A lysine stands out on one helix of the target, a HIT domain-containing protein, placing a positive charge beside a patch of isoleucines. The binder considered here is a nanobody (VHH) modelled against this surface and the helices and loops around it.

The target sequence is: MPVTWHAGDGTTRSRKRSEGRCCPRTVFVHAPIVVVLLAGGDSSRRLSLLQAQLQASPMADEEAAARAAAAHHAKQKAEAGELTIFDKIISKEIPSKIVYEDDDVLAFRDVSPQGPVHIILIPKDRDGLTQLSKAEDRHEKILGHLMVTAAKVARQEKLDKGFRLVVNDGPDGCQSVYHIHLHLIGGRQMKWPPG

The starting nanobody is: EVQLVESGGGVVQPGRSLRLSCAASGFTSPYNLDHWVRQAPGKGLEWIGNIWVDGSTDYNPSLKSLVTISRDDSTNTLYLQMNSLRAEDTAIYYCAREVGISLPPGFQYWGKGTLVTVSS

This is the structural model for those sequences.
């Protein structure tokens, strides 16, 4: 399936991929041309067949599947108690553009924003909250605190016309970091339906 | 302009090792999650593993014993070390960079790929 693009810039694909998959970016920027020989047959013919298979950038479904596999592995490590990248942002090992912080919650700007305002909110202590579906009654206080903090940050960011708060859960929800987090997105008209 | 360029591919005999490189330039984000991904002929993409900006790594469990991902921050170069190569490791190898924690998540930047052919 041929797709044409350039390194480092966006190319709109000419064919829509399946809906409902983990939502990859819809614009791809690369189409490497690669020649691979496999066993058997006429080398020139095998090269032509393989080149046709490989001349286009990955289809959006296949990119989404590769991301899902990476996220699944990250999920398993997080459930085993290993630190996530958010733990390193909390500890300041990795720098972030913090917009709000208290004893329990950290909010920082996403460096690849999906709108003029895109802020990530996290609990500093996961307490088993790798994802929202792990929530239990004991988590009501921290989850409520996260929601209230989102409202405070929205006011600070002057989102008077409204915003969207998103929690991704699991593969169908496009979750990639298994440390519960909320996305606050605003500063533009949000589309309906979501996703 | 941002760019990822793979190199180090080529023809290699079964049982040998190979190190691929991916040179990154033009990026300013502190939130880098770099991936190695491959595509064998007639197959979909297979995620190999990733490395975070702090050097921590995750691997596809089926490949974990055969690969090592590393990075040299002084040269902005990502590496994939592959050992005990077999014919089924013949593929185009891509590096990809995810910057930030995007919604939706995705491999926002890709290299052009480098070919590895494992054959006697």
């Amino acid at each position: 399936m041929p797709v044409t693009w350039h390194a480092g810039d966006g190319t709109t694909r000419s064919r829509k991929r399946s809906e409902g998959r983990c939502c990859p970016r819809t614009v791809f920027v690369h189409a490497p041309i690669v020649v691979v020989l496999l066993a058997g047959g006429d080398s020139s013919r095998r090269l032509s067949l393989l080149q046709a298979q490989l001349q286009a950038s990955p289809m959006a479904d296949e990119e989404a599947a590769a991301r899902a596999a990476a996220a699944h592995h990250a999920k398993q490590k997080a459930e085993a108690g290993e630190l996530t990248i958010f733990d390193k942002i909390i500890s300041k090992e990795i720098p972030s553009k913090i917009v709000y912080e208290d004893d329990d919650v950290l909010a920082f700007r996403d460096v690849s924003p999906q709108g003029p305002v895109h802020i990530i909110l996290i609990p500093k202590d996961r307490d088993g909250l790798t994802q929202l579906s792990k929530a239990e009654d004991r988590h009501e206080k921290i989850l409520g605190h996260l929601m209230v903090t989102a409202a405070k940050v929205a006011r600070q960011e002057k989102l008077d016309k409204g915003f969207r708060l998103v929690v991704n859960d699991g593969p169908d929800g496009c979750q990639s970091v298994y440390h519960i987090h909320l996305h606050l997105i605003g500063g533009r008209q949000m589309k309906w339906p979501p996703g | 302009e941002v760019q990822l360029v793979e190199s180090g591919g080529g023809v290699v005999q079964p049982g040998r090792s190979l190190r691929l490189s991916c040179a990154a330039s033009g990026f300013t984000s502190p939130y880098n999650l770099d991936h190695w991904v491959r595509q064998a002929p007639g197959k979909g993409l297979e995620w190999i593993g990733n490395i975070w900006v702090d050097g921590s790594t995750d691997y596809n469990p089926s490949l974990k014993s055969l690969v090592t991902i590393s990075r040299d921050d002084s040269t902005n170069t990502l590496y994939l070390q592959m050992n005990s190569l077999r014919a089924e490791d013949t593929a185009i190898y891509y590096c990809a960079r995810e910057v930030g924690i995007s919604l939706p998540p995705g491999f926002q930047y890709w290299g052009k790929g480098t070919l590895v052919t494992v054959s006697s």

All structures are computed, and each change in binding is a model's assessment of the interface rather than a measurement. Residues are numbered sequentially along each chain, without an antibody numbering scheme.

At the outset, the binder's CDR2 reaches that lysine, K88, along with target H73 and K77. CDR1 lies against target I94 and P95, while CDR3 and framework residues cover the target helix bearing E63 and A66. Each trial alters the incumbent, the best design so far.

As far as predicted binding goes, the first trial, D54T in CDR2, is beneficial. The aspartate's salt bridge with target K88 gives way to a hydrogen bond, and the threonine also meets target I94 as the pose shifts. A hydroxyl paired with a methyl group plausibly suits this boundary between charged and nonpolar surface. The substitution is carried forward.

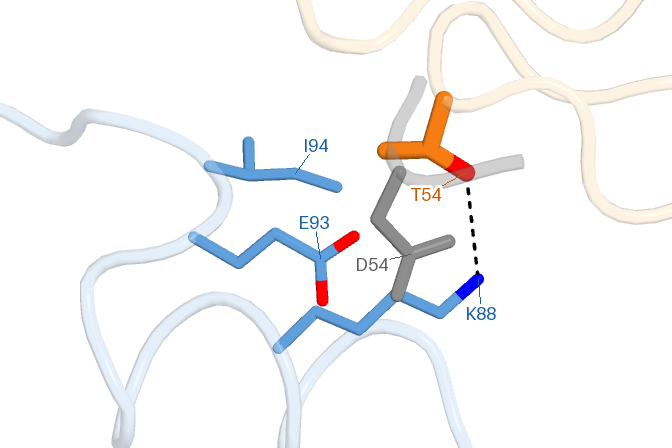
D54T near target K88, E93 and I94, with the old side chain in gray, the new one in orange and target residues in blue. Only one of the repeated predictions is pictured each time, with dashes for its possible hydrogen bonds; only those that persist from model to model count as bonds in the text.

With D58W in CDR2, the modelled association seems to deteriorate sharply. Binder D58 rests against target H73 and forms a salt bridge with K77. The variant cannot be placed reliably, so lost charge and excess bulk are only possible explanations. The incumbent stands.

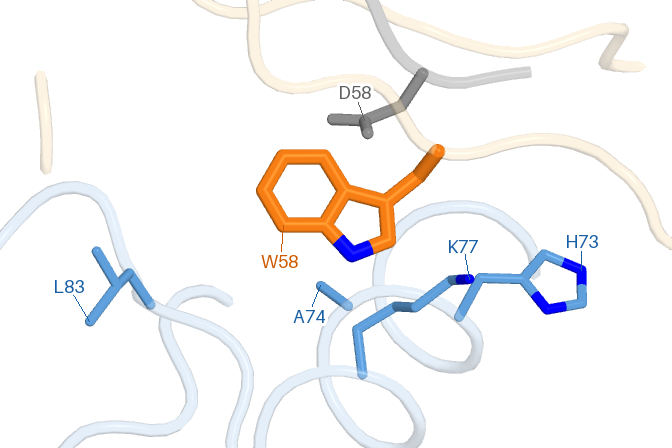
D58W with target H73, A74, K77 and L83.

The prediction for I101L in CDR3 is that binding is essentially flat. The isoleucine touches target I85 and F86, whereas the leucine keeps only F86 in a shifted pose. Either aliphatic shape appears acceptable here, and the binder keeps I101.

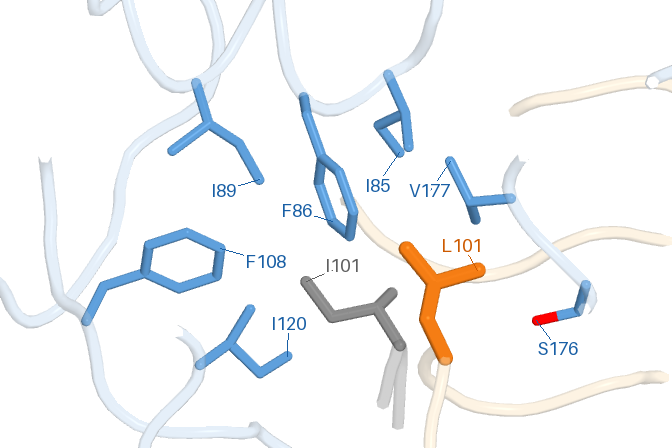
I101L among target residues including I85, F86 and F108.

P105W, also in CDR3, leaves predicted affinity diminished relative to the incumbent. Both side chains contact target S176, but the pose moves, and binder T54 loses its hydrogen bond to target K88. The larger ring may displace the binder without finding a new partner, and it is not retained.

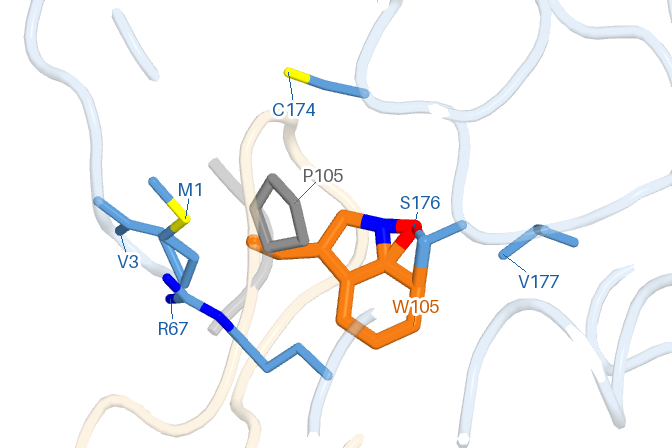
P105W near target R67, C174, S176 and V177.

When Y31T is made in CDR1, the computed outcome for binding is a decline. The tyrosine lies against target I89, I94, S96 and V111 and hydrogen bonds to the backbone of P95. Threonine merely grazes target I85, and the binder resettles. It is probably too short to span this largely nonpolar patch, so the tyrosine stays.

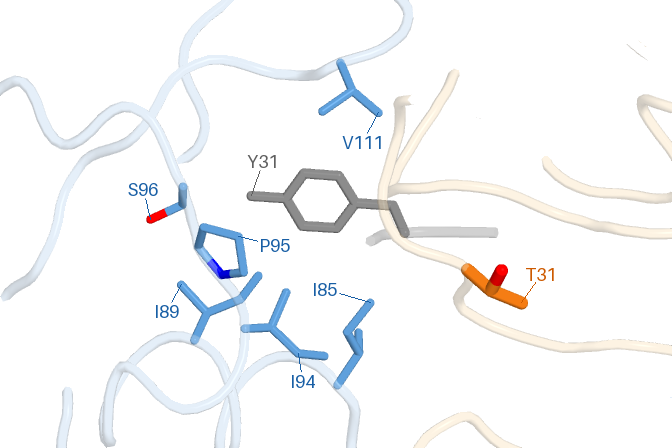
Y31T with target I85, I89, I94, P95, S96 and V111.

S56D in CDR2 is predicted to be beneficial for binding relative to the incumbent. A hydrogen bond to target K88 becomes a salt bridge, although the pose shifts and binder T54 gives up its own hydrogen bond to that lysine. The charge pairing apparently outweighs this loss, and S56D joins D54T in the incumbent.

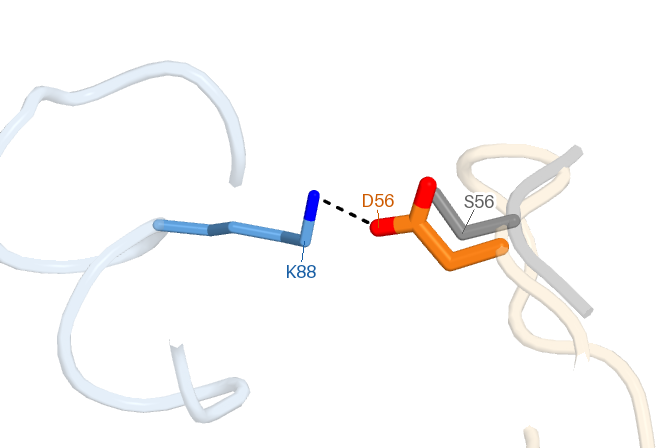
S56D beside target K88.

For modelled binding to the target, P30V in CDR1 is detrimental. Valine touches target I94 and P95 just as proline does, so the local contacts do not explain the decline, though binder I101 parts from target F108. Proline, which is kept, may help by restraining the loop.

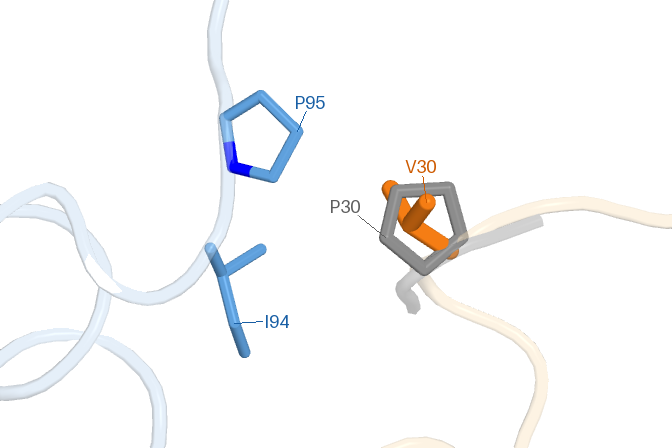
P30V beside target I94 and P95.

With T57L+Y59R in CDR2, the predicted association seems to hold. Binder position 57 loses a marginal contact with target K77, and position 59 exchanges a backbone hydrogen bond to target H73 for a glancing touch. Neither original side chain appears essential, but the pair offers no clear gain and is dropped.

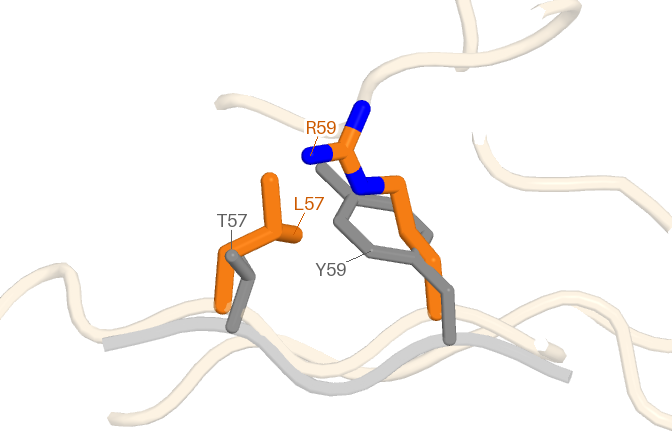
T57L+Y59R, with no target residue near enough to be drawn.

For L33I+W52D, the prediction is that binding goes up. Binder position 33, in CDR1, has no persistent target contact before or after. In CDR2, a tryptophan lying against target I85 becomes an aspartate paired with K88. Binder Y31 now reaches I85, and binder T54 recovers its hydrogen bond to K88, while the salt bridge between binder E98 and target R67 disappears. The new charge pair is an attractive explanation, but this trial cannot divide the credit. Both substitutions enter the incumbent.

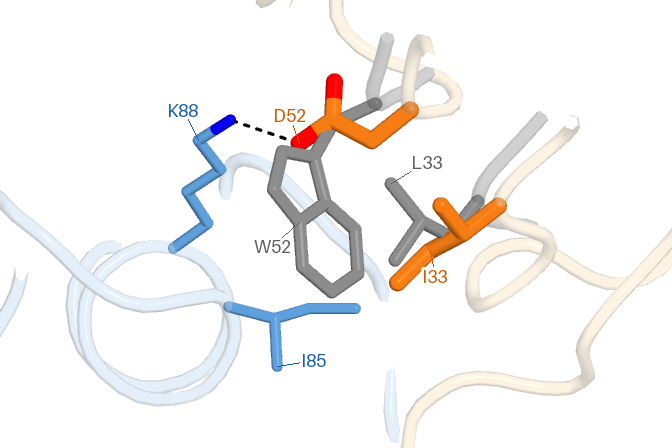
L33I+W52D with target I85 and K88.

D58S retains roughly the incumbent's predicted affinity. Serine replaces the salt bridge to target K77 with a hydrogen bond and no longer contacts target H73. Charge therefore seems dispensable here, which points to bulk as the likelier problem with the earlier tryptophan. The incumbent keeps its aspartate.

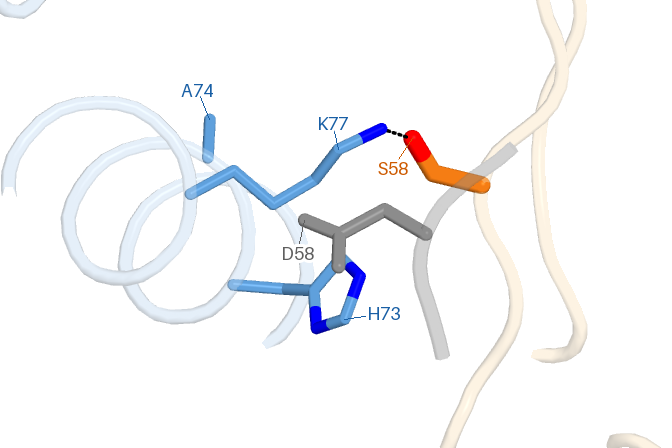
D58S near target H73, A74 and K77.

The binder next receives T54D+P104R, and the computed result is a steep decline in binding. The aspartate forms a salt bridge with target K88 but sits near the like charge of E93 and loses contact with I94. In CDR3, the arginine preserves proline's contact with target P24 and adds Q114. The pair is rejected, although this trial alone cannot apportion the loss.

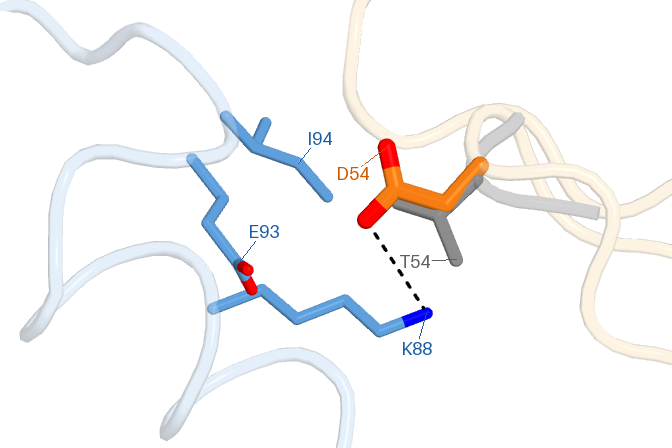
T54D, from T54D+P104R, with target K88, E93 and I94.

T54D alone is expected to be detrimental to binding relative to the incumbent. Again the aspartate pairs with target K88, leaves I94 and lies close to E93, suggesting that repulsion and lost nonpolar contact outweigh the salt bridge. The decline is milder than with T54D+P104R, so the arginine probably adds a cost in that combination which its contacts do not explain. Threonine is retained.

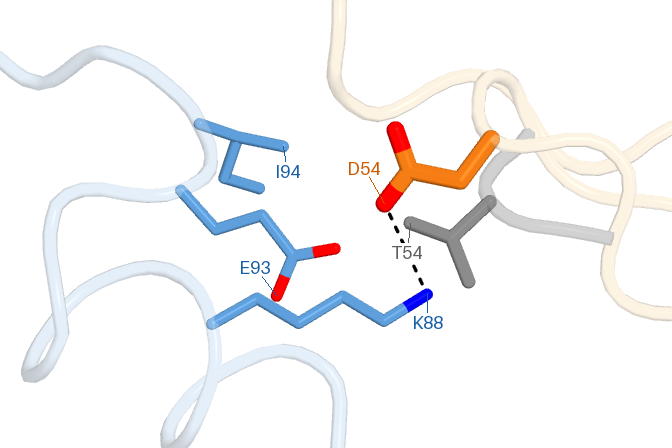
T54D as a single substitution, with target K88, E93 and I94.

In terms of predicted binding, D52A is detrimental and is not adopted. Alanine forfeits the salt bridge with target K88 and makes no lasting contact of its own, while binder V53 slips away from target I94. This supports a contribution from the aspartate itself, beyond the removal of tryptophan, but leaves the role of L33I unresolved.

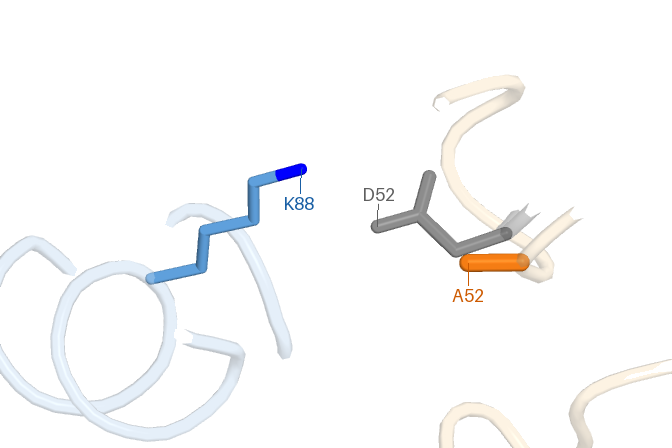
D52A beside target K88.

With T54Q, the computed association seems to weaken. Glutamine still touches target K88 and I94, but lacks threonine's hydrogen bond to the lysine and its contact with target E93. Being neutral and polar is apparently insufficient, and the compact, branched shape of threonine may also matter. The incumbent is unchanged.

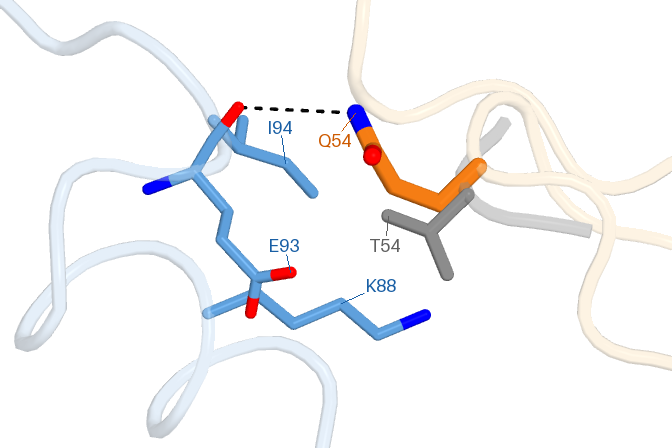
T54Q near target K88, E93 and I94.

The prediction for D52E+T54D is that binding falls markedly. Both new side chains form salt bridges with target K88, yet binder D54 again approaches target E93, and the pose shifts. Since the loss exceeds that of T54D alone, the longer glutamate may fit poorly in this combination, though it is never tested separately. Neither substitution is kept.

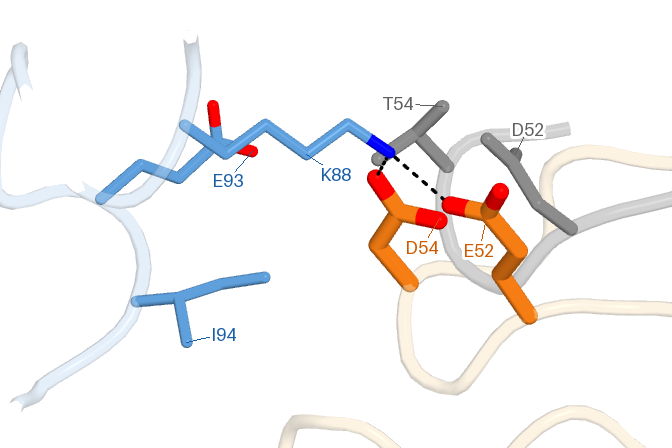
D52E+T54D with target K88, E93 and I94.

The best design overall is therefore L33I+W52D+D54T+S56D. It is predicted to bind far better than the starting nanobody, with moderate confidence in the modelled interface.

Its sequence is: EVQLVESGGGVVQPGRSLRLSCAASGFTSPYNIDHWVRQAPGKGLEWIGNIDVTGDTDYNPSLKSLVTISRDDSTNTLYLQMNSLRAEDTAIYYCAREVGISLPPGFQYWGKGTLVTVSS

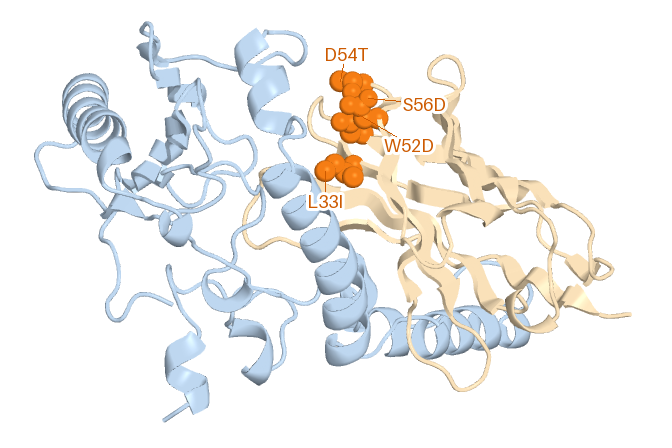
The final complex, with the target in pale blue, the binder in pale orange and side chains that differ from the start as orange spheres.

Against this target, the predictions favor a CDR2 that surrounds target K88 with short side chains: aspartates at binder positions 52 and 56, and a threonine at 54, where target E93 and I94 are also close. In CDR1 they favor proline at 30 and a large aromatic residue, tyrosine, at 31 over the isoleucine patch. Binder position 58 accepts a small polar residue, charged or not, facing target K77, and position 101 accepts isoleucine or leucine against target F86. Binder L45, W47, F107 and W110 supply further nonpolar contact along the helix bearing target A66, although no trial tests them. The predictions disfavor tryptophan at binder positions 58 and 105, alanine at 52, and aspartate or glutamine at 54. An acidic side chain appears most useful where it can reach target K88 while staying clear of E93.